User: The target is Norrin: MRNHVLAASISVLSLLAIMGDTDSKMDSAFMLDSDPGRCMRHHYVDSISHPLYKCSSKMVLLARCEGHCSQPSRSEPLVSFSTVLKQPFRSTCHCCRPQTSKLKALRLRCSGGMRLTATYRYILSCHCEECSS

The starting nanobody, numbered sequentially, is: QVQLVESGGGLVQPGGSLRLSCAASRSITSFYSVGWYRQAPGKERESVASHLPRDILVYADSVKGRFTISRDNAKNTVYLQMNSLKPEDTAVYYCTTYDQRTGRSSWGQGTQVTVSS

Model: All structures and binding effects here are computed predictions, not experimental measurements.

User: How does S33G+Y98N fare?

Model: Its predicted affinity is lower than that of the starting design, which remains the incumbent, or best so far. In the starting binder, Y98 in CDR3 rests against Norrin's loop residues P51 and L52, while S33 in CDR1 only grazes that proline. The mutant cannot be placed reliably on the target. Losing an aromatic ring from a nonpolar patch is a plausible cause, though glycine may also loosen CDR1.

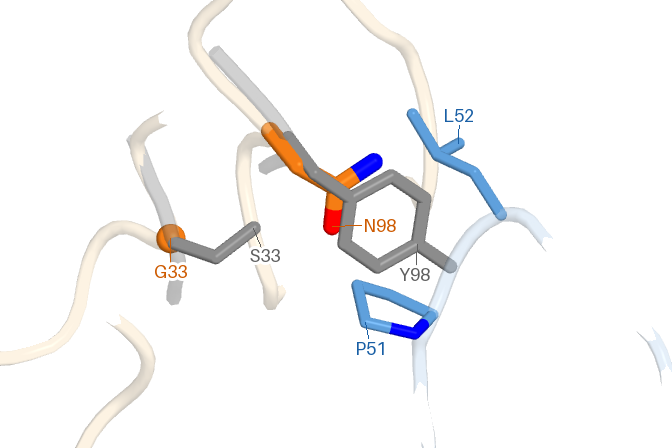
S33G+Y98N overlaid on the earlier pose, with old side chains in gray, new ones in orange and Norrin's P51 and L52 in blue. The close-ups each come from a single predicted structure, whose polar contacts are dashed; only those that persist from model to model count as bonds in the text.

User: What about Y59F+Y98R?

Model: This mutant underperforms the incumbent in silico, and its binding geometry is uncertain. The binder's Y59, in CDR2, makes a backbone-to-backbone hydrogen bond with Norrin's T117, which phenylalanine could in principle keep. Suspicion falls more on Y98R, which brings a charge to a nonpolar contact, but neither edit is isolated.

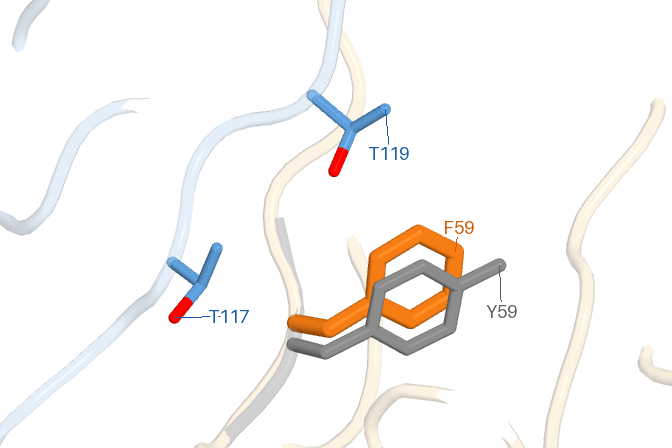
Y59F beside Norrin's T117 and T119.

User: What happens with S50L+V58D?

Model: Predicted affinity is lower. In the incumbent's CDR2, S50 hydrogen-bonds to Norrin's H50, and V58 nestles against the target's H50, L116 and A118. No dependable complex emerges for the mutant. Leucine lacks serine's hydroxyl and aspartate is costly to bury, so either edit could be responsible.

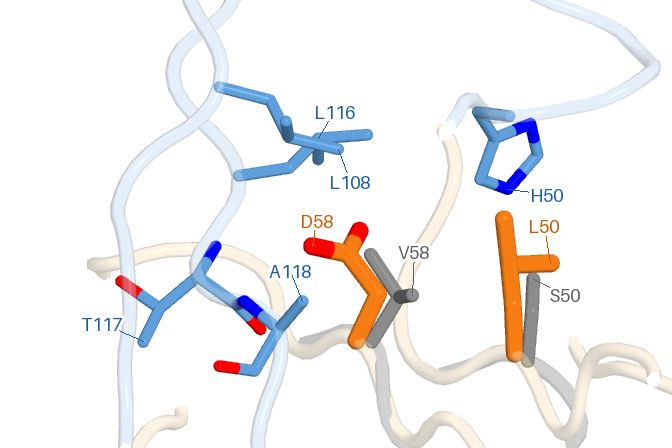
S50L+V58D overlaid on the earlier pose, with Norrin's H50, L116 and A118.

User: And Y59M alone?

Model: Predicted affinity is far higher, and this mutant becomes the incumbent. Methionine keeps the backbone bond that tyrosine makes to Norrin's T117. Elsewhere, the binder's framework gains contacts, with E46 meeting the target's M114 and K64 hydrogen-bonding to the target's T117, while the binder's L57 loses a hydrogen bond to Norrin's T119 but retains their backbone pairing. A flexible side chain may let the framework settle differently, although position 59's own contacts do not explain the gain.

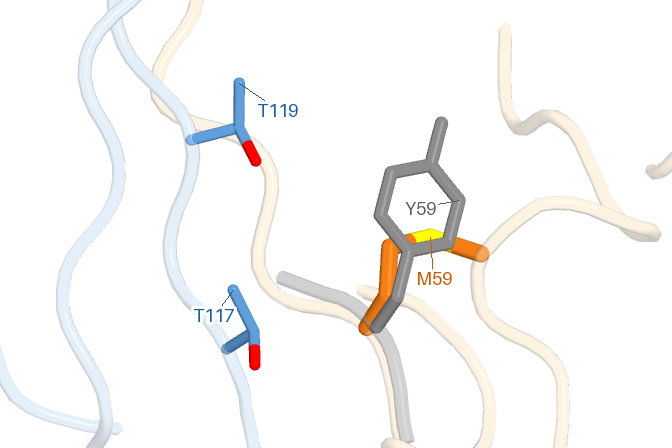
Y59M beside Norrin's T117 and T119.

User: With M59 in place, what does R54L+Y98E do?

Model: It underperforms the new incumbent by a wide margin in silico. The binder's R54, in CDR2, forms a salt bridge with Norrin's D46 and both leans on and hydrogen-bonds to Norrin's Y44. Leucine can supply neither polar interaction, and Y98E swaps the ring on the target's loop for a carboxylate. Both losses are plausible causes, but there is no trustworthy mutant structure to confirm them.

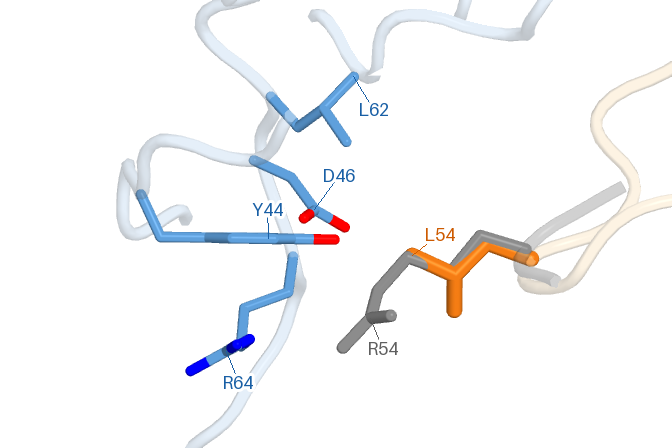
R54L overlaid on the earlier pose, near Norrin's Y44 and D46.

User: How does R54N+M59Y compare?

Model: Predicted affinity is far lower, with the binding mode unresolved. Asparagine can hydrogen-bond, but it is shorter than arginine and has no charge to pair with Norrin's D46. M59Y also undoes the earlier gain, so the drop cannot be assigned to R54N alone.

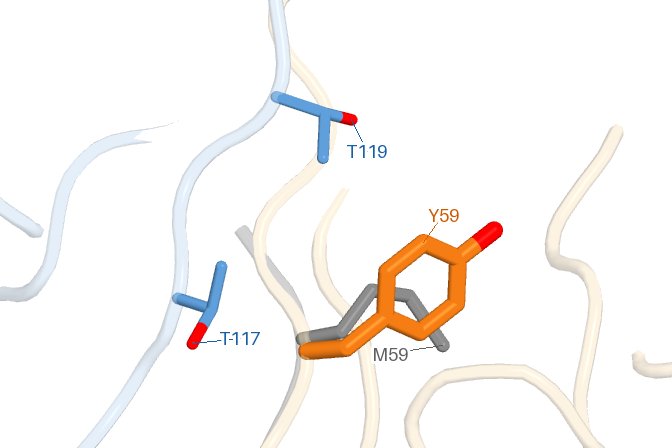
M59Y beside Norrin's T117 and T119.

User: What is the result for R54N+V58E?

Model: In silico it underperforms badly and finds no convincing placement. The binder gives up the positive charge facing Norrin's D46 and puts a negative one where valine touches the target's L116 and A118. Like aspartate, glutamate probably suits that nonpolar surface poorly, though each acid comes with another edit.

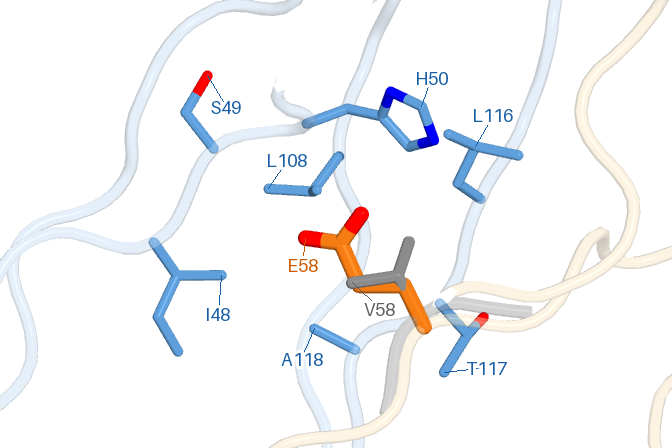
V58E overlaid on the earlier pose, among Norrin's H50, L116 and A118.

User: And R54L+Y98H?

Model: The mutant has much lower predicted affinity. Histidine offers a ring for Norrin's P51 and L52, albeit a smaller, more polar one than tyrosine's, while leucine cannot keep the salt bridge to Norrin's D46. With both changed and the complex uncertain, whether histidine alone would be tolerated stays open.

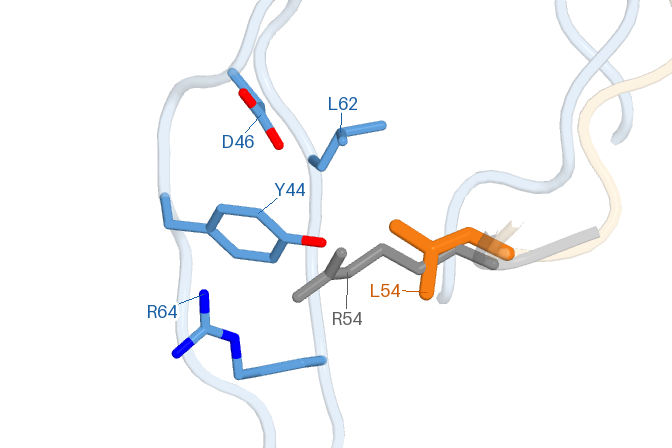
R54L near Norrin's Y44 and D46.

User: What does L52S+M59Y give?

Model: Far lower predicted affinity, and no reliable view of the new contacts. The binder's own L52, in CDR2, only brushes Norrin's S49 and P51, so its contacts offer little explanation. It might help shape CDR2, but the return to tyrosine at binder position 59 could account for much of the loss.

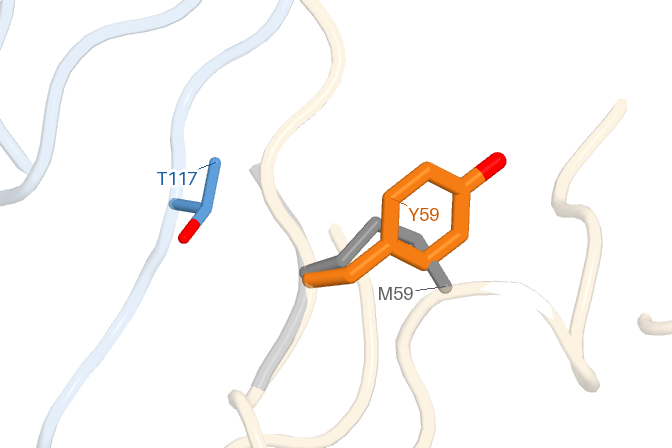
M59Y overlaid on the earlier pose, beside Norrin's T117.

User: How about S33D+R54I?

Model: It underperforms heavily in silico, leaving its orientation on Norrin in doubt. S33D introduces a charge where serine skims the target's P51, and isoleucine cannot reproduce arginine's polar bonds to the target's Y44 and D46. The repeated losses suggest that the binder's R54 matters, although it is never replaced on its own.

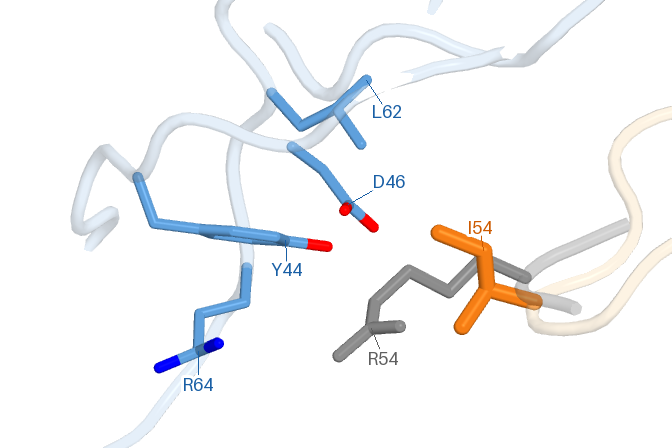
R54I overlaid on the earlier pose, near Norrin's Y44 and D46.

User: What comes of I56L+L57E?

Model: Predicted affinity is much lower. In the incumbent's CDR2, I56 lies against Norrin's I48 and Y120, and L57 pairs its backbone with Norrin's T119. The mutant's contacts cannot be read with confidence. Leucine's different branching may spoil the fit at position 56, or glutamate may disfavor the strand pairing next door.

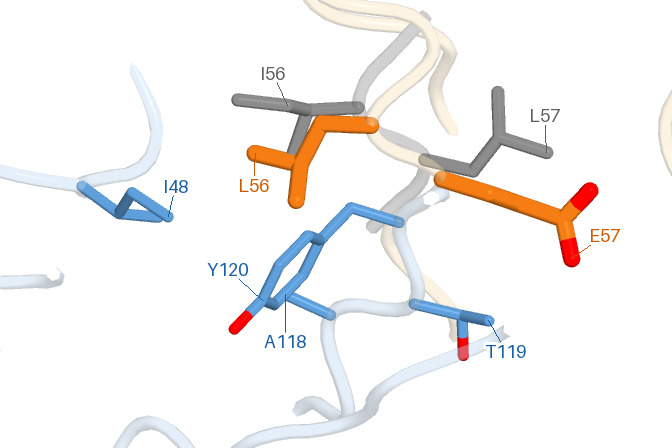
I56L+L57E with Norrin's I48, A118, T119 and Y120.

User: How does D55G+V58L fare?

Model: It outperforms the incumbent in silico, and both CDR2 edits carry forward. Where valine contacts Norrin's L116 and A118, leucine contacts its H50 and A118. The binder's D55 only skirts the target's T119 and Y120, and glycine stays marginally in touch with T119. The binder's D61 gains a hydrogen bond to the backbone of Norrin's T117, although S50 loses its bond to the target's H50 and I56 parts from the target's Y120. Leucine may fill the space better, or glycine may ease the CDR2 turn; the credit cannot be divided.

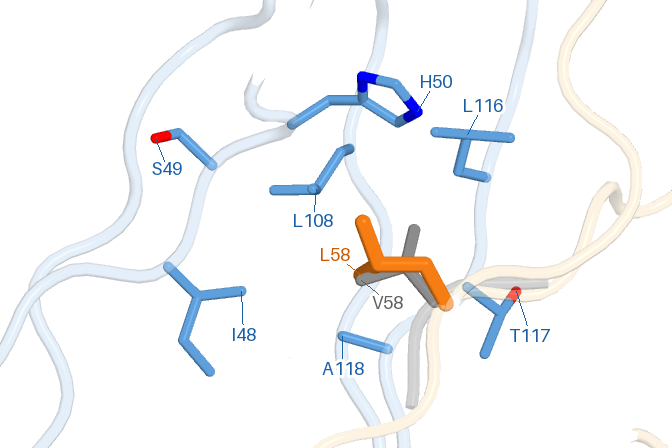
V58L among Norrin's I48, H50, L116 and A118.

User: From there, what about L58F+Y98D?

Model: Predicted affinity is far lower, and no well-defined complex results. Phenylalanine may be too bulky for leucine's place against Norrin's H50 and A118. However, exchanging the binder's Y98 for a short acid beside the target's P51 and L52 could be enough by itself.

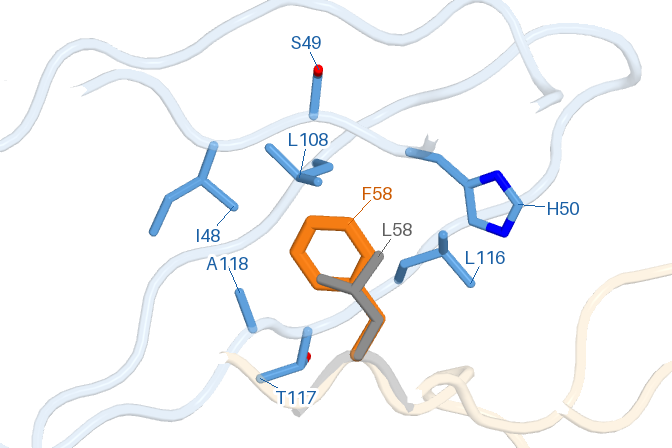
L58F overlaid on the earlier pose, among Norrin's H50, L116 and A118.

User: And Q100Y+S105A?

Model: Predicted affinity is higher, making this CDR3 mutant the incumbent. The binder's Q100 has no lasting target contact, whereas Y100 lies against Norrin's P51, which the binder's Y32 now leaves. A105, like the serine it replaces, touches Norrin's L52. Both edits plausibly offer that loop a more nonpolar surface.

Other contacts shift as well. The binder's Y37 trades contact with Norrin's L52 for a hydrogen bond to the backbone of Norrin's Y53. The target's H50 regains its bond with the binder's S50 but loses packing against S47, and the binder's L58 reaches Norrin's L116. Neither edit can claim the gain alone.

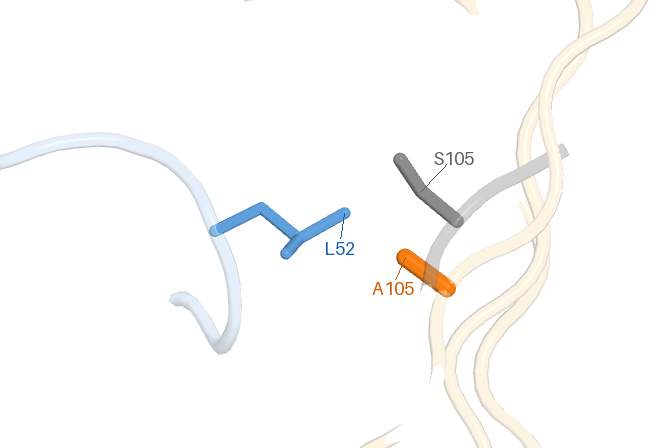
S105A beside Norrin's L52.

User: What does M59Y do on its own in this background?

Model: It underperforms in silico, so methionine stays. The backbone bond to Norrin's T117 survives, but the binder's K64 loses its hydrogen bond to that residue, and the binder's L58 slips away from the target's L116. This supports the inference that side chain 59 acts indirectly, through the positioning of its neighbors.

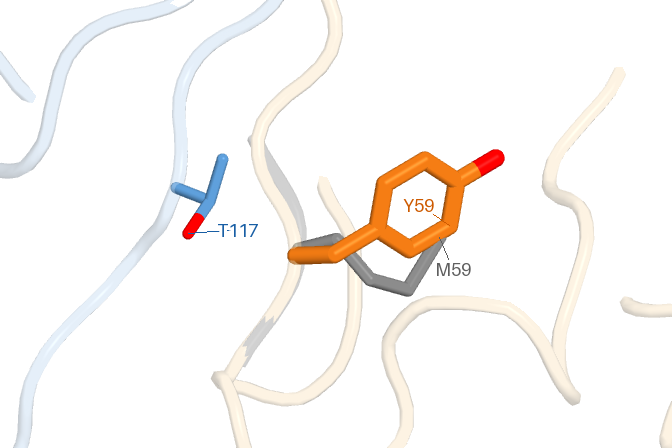
M59Y beside Norrin's T117.

User: And M59Y+Y100Q?

Model: Predicted affinity is lower than the incumbent's. Tyrosine again keeps the backbone bond to Norrin's T117, while glutamine gives up the target's P51, which the binder's Y32 touches once more. The binder's R54 regains a hydrogen bond to Norrin's Y44, but Y37 loses its bond to the target's Y53, and L58 its contact with the target's L116. Since M59Y is unfavorable alone, the separate cost of Y100Q remains unclear.

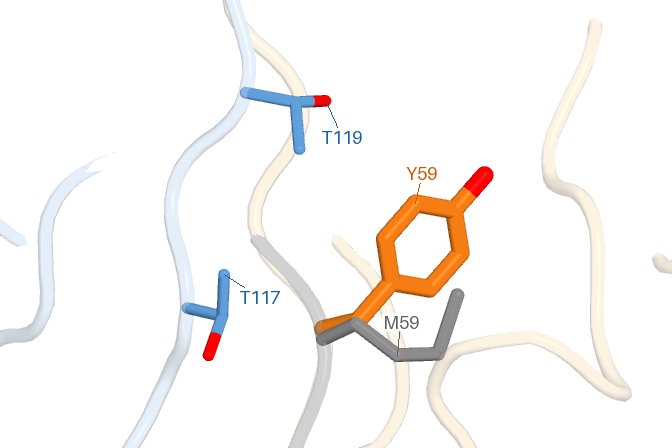
M59Y with Norrin's T117 and T119.

User: What happens with L57Y?

Model: Predicted affinity is essentially unchanged, and the incumbent keeps leucine. Tyrosine makes the same backbone bond with Norrin's T119, and no other contacts change. An interaction through the main chain probably leaves some freedom in the side chain, although the I56L+L57E result cautions against assuming that any residue will do.

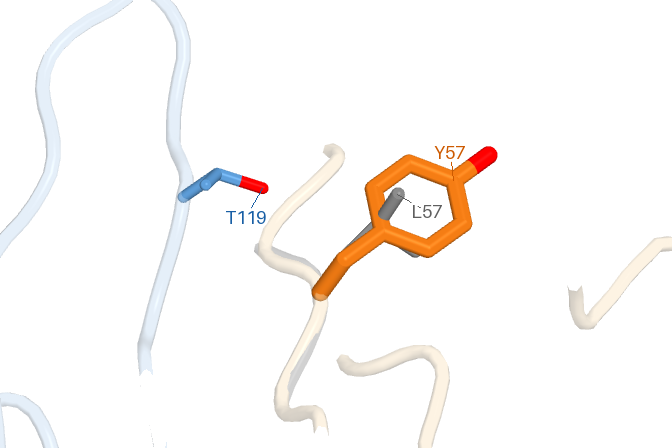
L57Y beside Norrin's T119.

User: How does L58W+Y98G compare?

Model: It underperforms sharply in silico, with no credible bound arrangement. Tryptophan may overcrowd the site that leucine fills between Norrin's H50, L116 and A118, while glycine leaves no side chain to cover the target's P51 and L52. As with L58F, the simultaneous loss of the binder's Y98 prevents a firm conclusion about size.

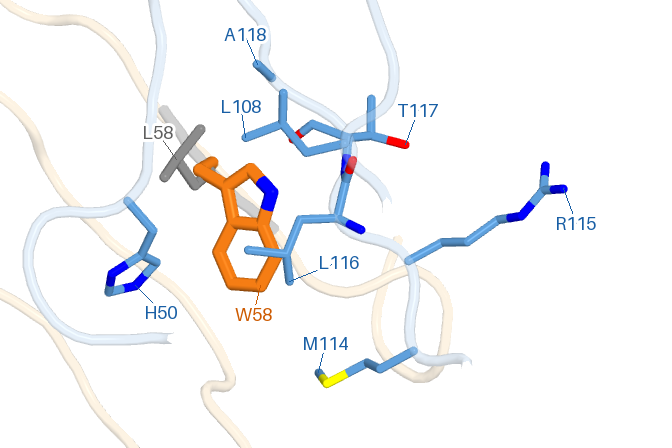
L58W overlaid on the earlier pose, among Norrin's H50, L116 and A118.

User: Which design is best overall?

Model: The incumbent carrying D55G+V58L+Y59M+Q100Y+S105A has a confidently modelled interface and far higher predicted affinity than the start. Its sequence is: QVQLVESGGGLVQPGGSLRLSCAASRSITSFYSVGWYRQAPGKERESVASHLPRGILLMADSVKGRFTISRDNAKNTVYLQMNSLKPEDTAVYYCTTYDYRTGRASWGQGTQVTVSS

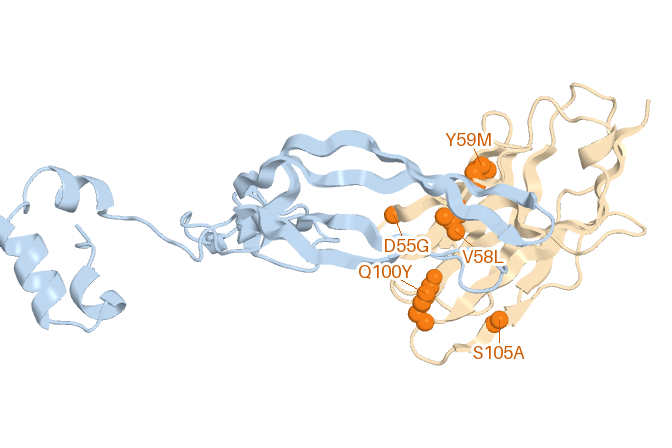
The final complex, with Norrin in pale blue, the binder in pale orange and side chains that differ from the start as orange spheres.

User: What does Norrin want from a binder?

Model: The predictions favor a binder that pairs with a Norrin strand and covers the nearby loop. The backbones of binder residues 57, 59 and 61 bond to the target's T119, T117 and R115, respectively. Position 57 accepts leucine or tyrosine, while 59 prefers methionine to tyrosine, the best-isolated gain. Beside that pairing, the favored binder has aliphatic side chains, with I56 against Norrin's I48 and L58 against its H50, L116 and A118. Complementary charges flank them: the binder's R54 meets Norrin's D46, and the binder's D61 meets Norrin's R107.

At the loop, the predictions favor the binder's aromatic Y98 and Y100 and small A105 over the target's P51 and L52. The binder's Y37, S47 and S50 supply hydrogen bonds to the target's H50 and Y53.

They disfavor designs that give up the binder's R54 or Y98, or put an acid or a large aromatic at position 58. Those warnings all come from paired edits, so they apply more firmly to the combinations than to any single substitution.